# Nanobody changes at a response regulator surface

The nanobody covers a surface of the response regulator transcription factor from Chloroflexota bacterium where a short strand and its adjoining loops lie between helices. All structures here are generated by a model, and all effects on binding are computed from them rather than measured.

Target sequence: MAPLKALVVDDSAPMREAMKEAMRSIRECLVVGEGGDGLEALELARQLRPDLVIMDINMPRMGGLEATRRLKVELPDTQVVLVSTSLEPEVREEALRCGGAACLEKGPELWQGLQAVVSQLAQLSPAS

Starting nanobody sequence: QVQLQESGGGSVQAGGSLKLSCAASGRLSSITDMGWFRQAPGQDREFVATIDDDGDPEYADSVKGRFTISRDNAKNTGYLQMNSLKPEDTAVYYCAAEIPLMVGNGVLLRYWGQGTQVTVSS

Co-folded model of the target and the binder:
Amino acid sequence: MAPLKALVVDDSAPMREAMKEAMRSIRECLVVGEGGDGLEALELARQLRPDLVIMDINMPRMGGLEATRRLKVELPDTQVVLVSTSLEPEVREEALRCGGAACLEKGPELWQGLQAVVSQLAQLSPAS
Amino acid sequence: QVQLQESGGGSVQAGGSLKLSCAASGRLSSITDMGWFRQAPGQDREFVATIDDDGDPEYADSVKGRFTISRDNAKNTGYLQMNSLKPEDTAVYYCAAEIPLMVGNGVLLRYWGQGTQVTVSS
């Protein structure tokens, strides 16, 4: 059974490392790359063709919402989970309407949320 | 890998009708809502209609009275009947399936289909 290939995109290097470490405990995925802004996310996604991108919303140059809009045009099979420091209802709905699969708040429940979303997305893939 | 398969899109003249279908397959036993969104170039996806597992529909104001959403839970399939189509209905139509995850303060997973083009010419 092949795990989902994942990218982690956040402008904070400590956050990228924390996300990579947390995702190692999720058997259904494998982190195959990381980026620091939305432009890097698009370049890496074109190159690596991931199943999943964990994407911070607020990043310099290109943020996660714009990156998601472009990514879903180019790679519609790639799922995007957006993450934000604040999860107001308007932010969550905007994240979904740009084509994201979920929007999670950075905080104590982030890792539990990531595990639940990744496990559910893995169940939607063809069985292995 | 897409587990939602849209069909029924195409080109039609204003005033015409189309019926979209969305078949959900695989291990999607926890879907509560199925719905349709549409996206014109350069725009975010706009809500069109949703229907819950009890069959209760909701519609965007712009389509009320013209569109009818339904679902067949035995077939895991949603439908959107679109009547009296207007050129402004031209868009890519995406099926969505919503799966509430019982974690933390609640997480909504919205799984999207690949989209089907609907073009309404004047």

Numbering is sequential along each chain. Each variant changes the baseline, the best nanobody so far, and changed residues lie in its CDR3 loop unless noted.

## CDR3 along the target's strand and helices

Combining isoleucine 99 to arginine, leucine 101 to glutamate and leucine 109 to proline is expected to reduce affinity sharply. The original side chains all pack around target Gln120, and the variant cannot be placed reliably. Charges and a backbone-restricting proline probably disrupt this hydrophobic cluster.

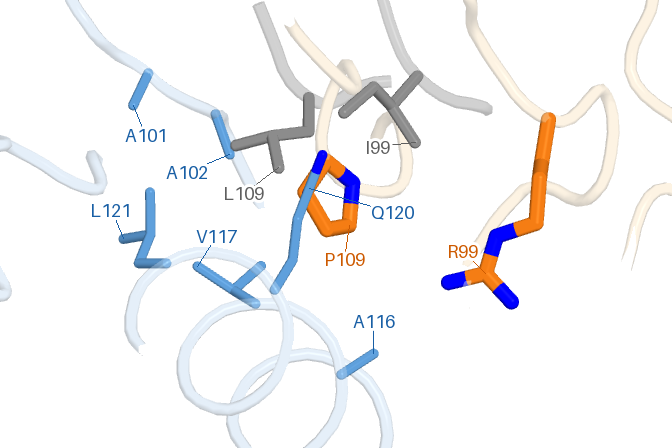
Leucine 109 to proline and isoleucine 99 to arginine (old gray, new orange), with target Ala101 and Gln120 (blue). Each close-up shows one of several predicted models, with close polar atoms joined by dashes; only those that persist from model to model count as bonds in the text.

Arginine 27 to lysine in CDR1, leucine 101 to isoleucine and glycine 104 to proline are together expected to reduce affinity. Proline gains packing against target Glu109 and Gln112, but isoleucine loses target Val117 and binder Val103 leaves target Ala116, losses that may outweigh the gain.

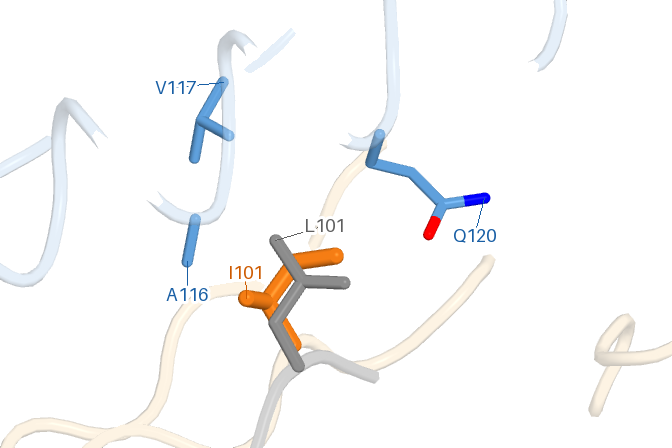
Leucine 101 to isoleucine, with target Ala116, Val117 and Gln120.

Changing aspartate 33 to threonine in CDR1, leucine 108 to tyrosine and arginine 110 to asparagine is expected to enhance affinity. Where leucine made only glancing contact, tyrosine rests against target Leu87 and Arg92 and forms a backbone hydrogen bond with Cys103. Asparagine gives up a salt bridge to target Glu93 but hydrogen-bonds to the Gly100 backbone. The pose shifts, bringing framework Phe37 and Phe47 onto target Leu96 and Arg97. A broad ring and a compact amide plausibly fit better, although no change is isolated. All three enter the baseline.

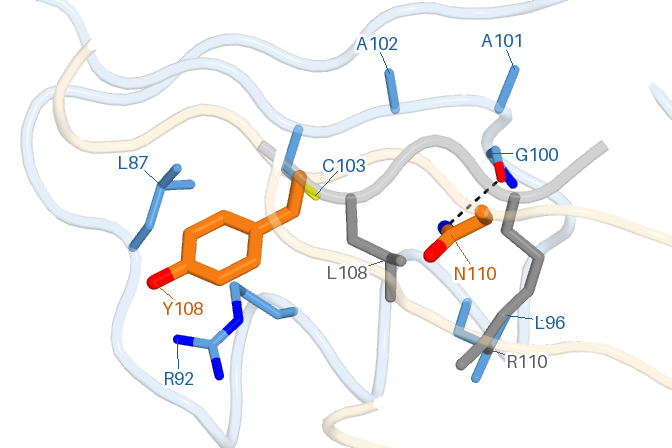
Arginine 110 to asparagine and leucine 108 to tyrosine, with target Leu87, Arg92 and Gly100.

A large reduction in affinity is expected from tyrosine 108 to proline, leucine 109 to threonine, asparagine 110 to serine and tyrosine 111 to arginine. No dependable complex emerges. Proline lacks both the aromatic ring and a backbone amide hydrogen, which could compromise pairing with target Cys103.

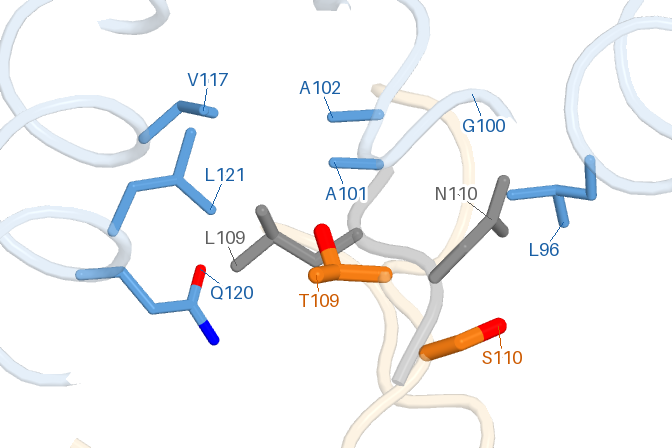
Asparagine 110 to serine and leucine 109 to threonine, with target Gly100 and Gln120.

Glutamate 58 to aspartate in CDR2, asparagine 105 to glycine, tyrosine 108 to tryptophan and asparagine 110 to arginine are expected to reduce affinity greatly. The pose is uncertain, so crowding of the target strand by the larger side chains is only a possibility.

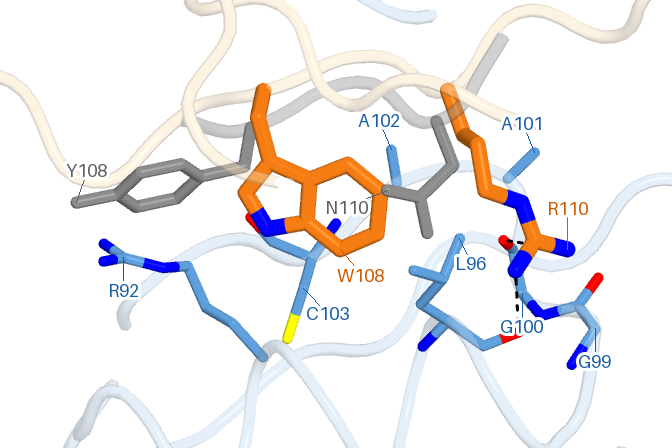
Asparagine 110 to arginine and tyrosine 108 to tryptophan, with target Arg92 and Leu96.

Reduced affinity is expected with glutamate 58 to asparagine in CDR2, glutamate 98 to aspartate, glycine 106 to leucine and asparagine 110 to histidine. Histidine and leucine add packing, and aspartate keeps the salt bridge to target Arg92. Binder position 58, however, loses its bridge to target Arg97, which may cost more.

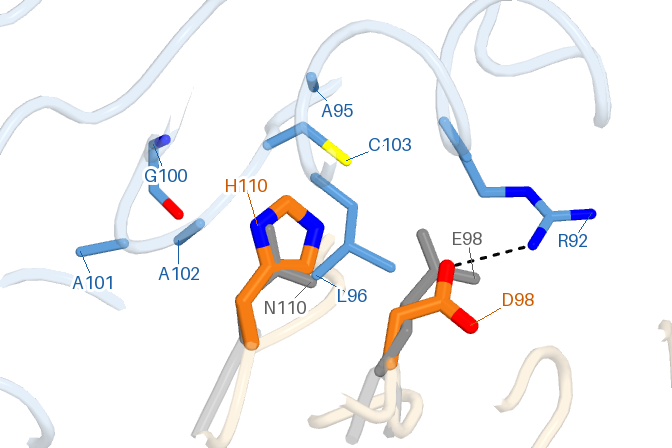
Asparagine 110 to histidine and glutamate 98 to aspartate, with target Arg92 and Ala95.

Together, glutamate 98 to aspartate, asparagine 105 to glutamate, valine 107 to phenylalanine and leucine 109 to aspartate are expected to reduce affinity severely. Valine and leucine pack against target Leu104 and Gln120, respectively. Bulk and charge may suit those sites poorly, though no reliable pose confirms this.

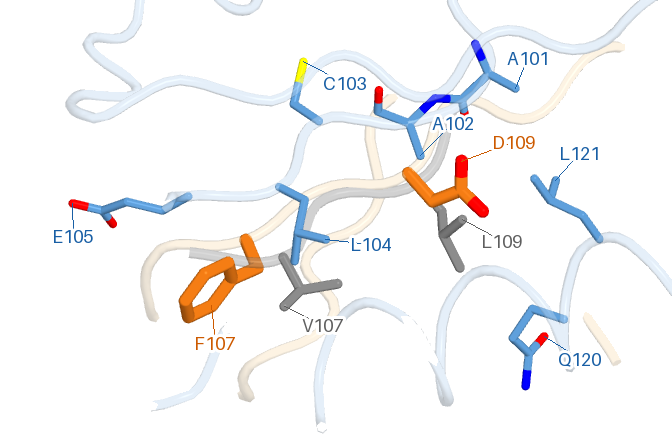
Valine 107 to phenylalanine and leucine 109 to aspartate, overlaid on the baseline pose, with target Leu104 and Gln120.

The variant with glutamate 98 to glycine, leucine 109 to tryptophan and tyrosine 111 to isoleucine is expected to have much lower affinity. Its placement is unresolved, but glycine cannot form the salt bridge to target Arg92, and tryptophan may be too large beside target Gln120.

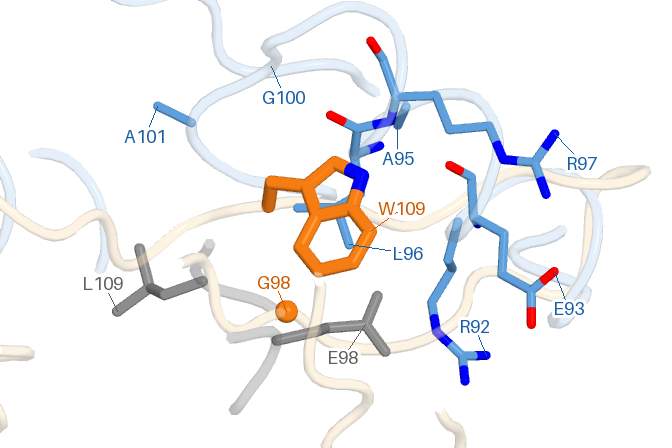
Leucine 109 to tryptophan and glutamate 98 to glycine, overlaid on the baseline pose, with target Arg92 and Ala101.

## Around target Arg92 and the Gly100 loop

Glutamate 98 to leucine, leucine 101 to isoleucine, leucine 109 to isoleucine and asparagine 110 to glycine are expected to reduce affinity. The new leucine touches target Arg92 without pairing with its charge, while glycine loses target Leu96 and the Gly100 hydrogen bond. New hydrogen bonds from binder Tyr108 and Tyr111 apparently do not compensate.

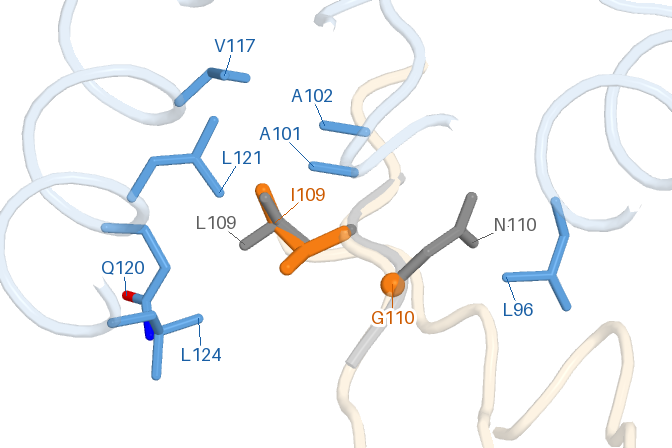
Leucine 109 to isoleucine and asparagine 110 to glycine, with target Leu96, Val117 and Gln120.

Affinity is expected to fall steeply with glutamate 58 to lysine in CDR2, alanine 96 to proline, valine 107 to proline and tyrosine 108 to methionine. Lysine trades a salt bridge with target Arg97 for one with Glu93, and both prolines add packing. Yet methionine misses target Leu87, and binder Gly106 loses its backbone hydrogen bond to target Glu105, suggesting poorer pairing along the strand.

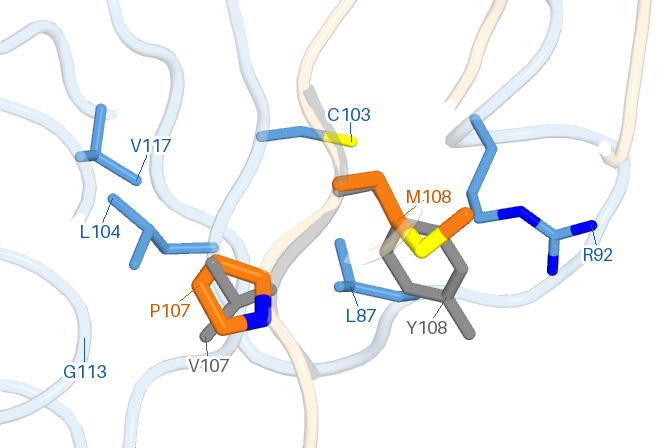
Tyrosine 108 to methionine and valine 107 to proline, with target Leu87 and Leu104.

Introducing serine 29 to phenylalanine in CDR1, proline 100 to glutamate and asparagine 110 to arginine is expected to reduce affinity. The first two positions have no lasting target contact before or after. Arginine regains target Glu93 but approaches the like-charged Arg92 and loses the Gly100 hydrogen bond. The pose shifts, and framework Phe37 loses its packing.

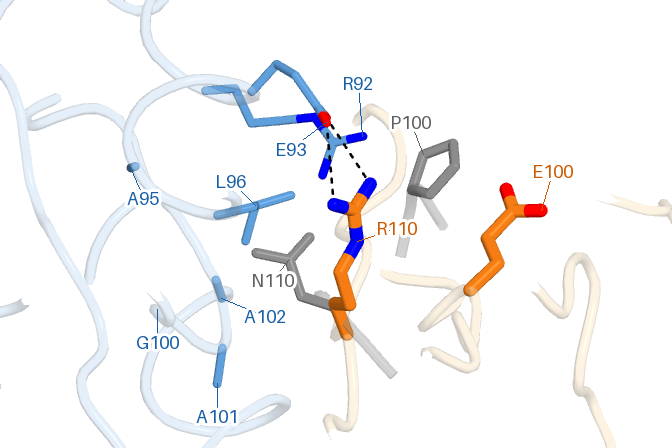
Asparagine 110 to arginine and proline 100 to glutamate, with target Arg92 and Glu93.

Leucine 109 to asparagine, asparagine 110 to tryptophan and tyrosine 111 to arginine are expected to reduce affinity greatly. No trustworthy pose explains this, though tryptophan may not fit where asparagine meets the target's Gly100 loop.

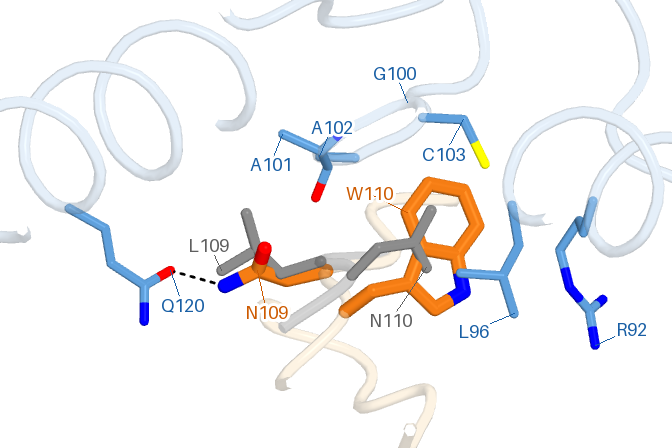
Asparagine 110 to tryptophan and leucine 109 to asparagine, with target Gly100 and Gln120.

## The middle of CDR3 and its flanks

Leucine 101 to histidine, methionine 102 to alanine, glycine 104 to isoleucine and asparagine 105 to proline are expected to enhance affinity. Isoleucine packs against target Gln112 and Gly113, where glycine had no stable contact, and proline settles against target Glu109. Binder Tyr111 gains a hydrogen bond to target Gln120. Histidine loses most of leucine's packing, and position 102 remains unengaged. Added packing and a stiffer loop may explain the gain, and all four changes join the baseline.

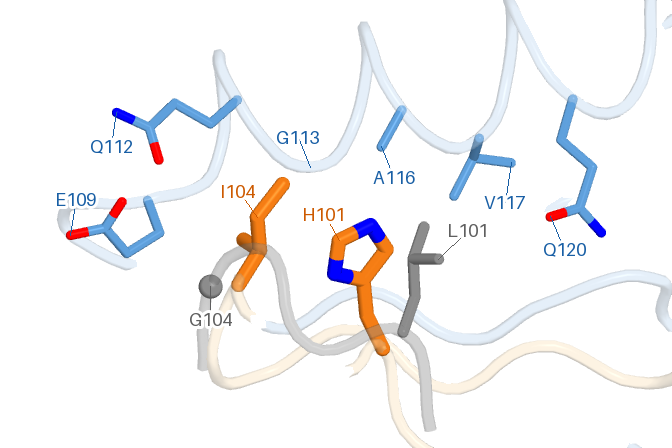
Glycine 104 to isoleucine and leucine 101 to histidine, with target Gln112, Gly113 and Ala116.

A reduction in affinity is expected from isoleucine 104 to leucine, tyrosine 108 to histidine and tyrosine 111 to lysine. Leucine loses target Gly113, the smaller ring misses target Leu87, and lysine loses the hydrogen bond to target Gln120. Side-chain shape seems to matter even between similar residues.

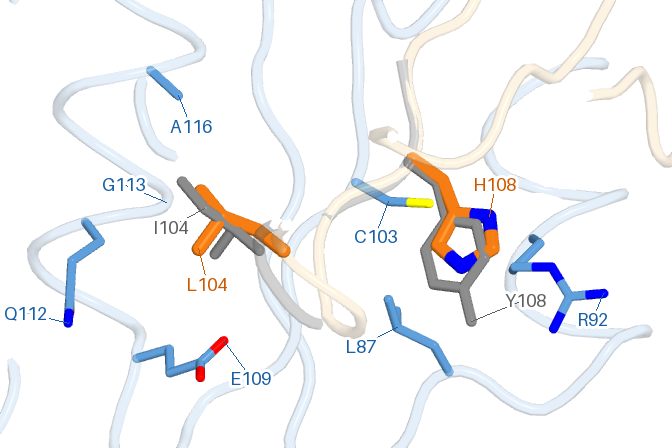
Tyrosine 108 to histidine and isoleucine 104 to leucine, with target Leu87 and Gly113.

Combining alanine 96 to isoleucine, tyrosine 108 to arginine and leucine 109 to histidine is expected to reduce affinity sharply. Histidine gains a hydrogen bond to target Gln120, but arginine loses target Leu87 and puts positive charge beside Arg92. Isoleucine meets target Leu96 as framework Phe37 and Trp112 leave it, possibly displacing them.

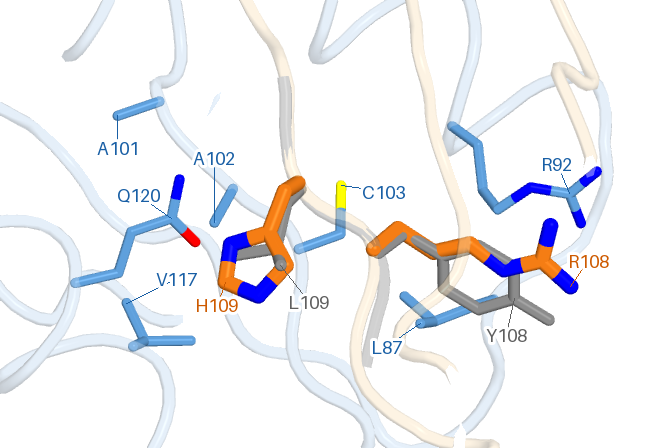
Tyrosine 108 to arginine and leucine 109 to histidine, with target Arg92 and Gln120.

With isoleucine 104 to serine, leucine 109 to asparagine, asparagine 110 to histidine and tyrosine 111 to glutamine, reduced affinity is expected. Histidine broadens its packing and the new asparagine hydrogen-bonds to target Gln120. Serine and glutamine, however, only graze the helix that their larger predecessors pack against, a plausible cause of the loss.

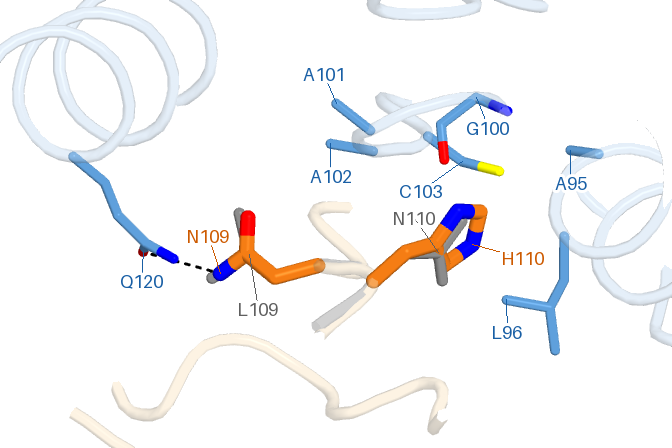
Asparagine 110 to histidine and leucine 109 to asparagine, with target Leu96 and Gln120.

Glycine 106 to aspartate, tyrosine 108 to threonine and tyrosine 111 to arginine are expected to reduce affinity severely. Backbone pairing persists, but aspartate lies beside target Glu105, where repulsion is likely. Threonine falls short of target Leu87, and arginine exchanges target Gln120 for Leu124.

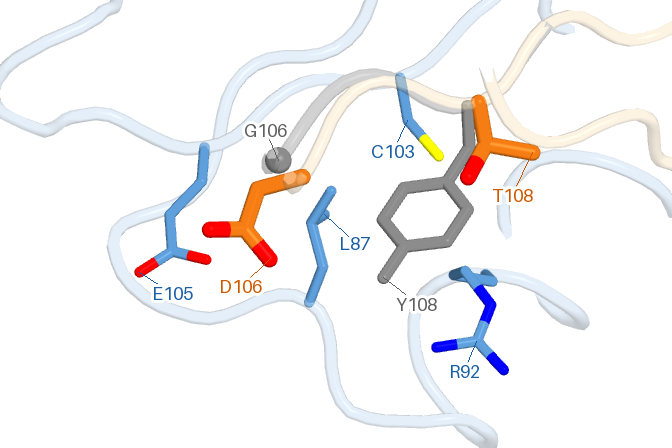
Tyrosine 108 to threonine and glycine 106 to aspartate, with target Leu87 and Glu105.

Changing glutamate 98 to proline, isoleucine 104 to leucine and leucine 109 to phenylalanine is expected to reduce affinity greatly. The binding geometry is uncertain, but proline removes the charge that pairs with target Arg92 and may distort the loop.

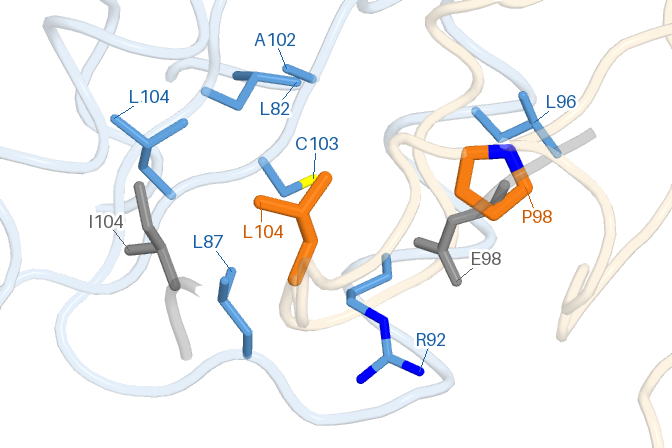
Isoleucine 104 to leucine and glutamate 98 to proline, overlaid on the baseline pose, with target Arg92 and Leu104.

## The whole interface

The best design carries Thr33, His101, Ala102, Ile104, Pro105, Tyr108 and Asn110, which together are expected to enhance affinity greatly over the start. Its interface is predicted with confidence.

Final sequence: QVQLQESGGGSVQAGGSLKLSCAASGRLSSITTMGWFRQAPGQDREFVATIDDDGDPEYADSVKGRFTISRDNAKNTGYLQMNSLKPEDTAVYYCAAEIPHAVIPGVYLNYWGQGTQVTVSS

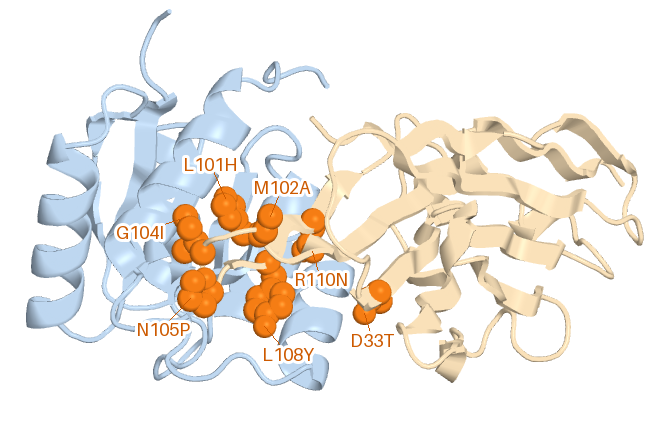
The final complex, with the target pale blue, the nanobody pale orange and changed side chains as orange spheres.

The predictions favor a CDR3 whose backbone at positions 106, 108 and 110 pairs with target Glu105, Cys103 and Ala101. Because changes come in groups, individual side-chain preferences are inferences. They point to tyrosine at 108 to span target Leu87 and Arg92, a compact amide at 110 against target Leu96 and Gly100, and glutamates at 58 and 98 opposite target Arg97 and Arg92.

Around this core, the favored binder places nonpolar Ile104 and Pro105 against target Gln112, Gly113 and Glu109, keeps Leu109 and Tyr111 on target Gln120, and covers target Leu96 and Arg97 with framework aromatics. The predictions argue against like charges beside target Arg92 or Glu105, proline at binder positions 107 to 109, bulky residues at 110, basic residues at 111, and extra packing gained at the expense of established salt bridges or backbone hydrogen bonds.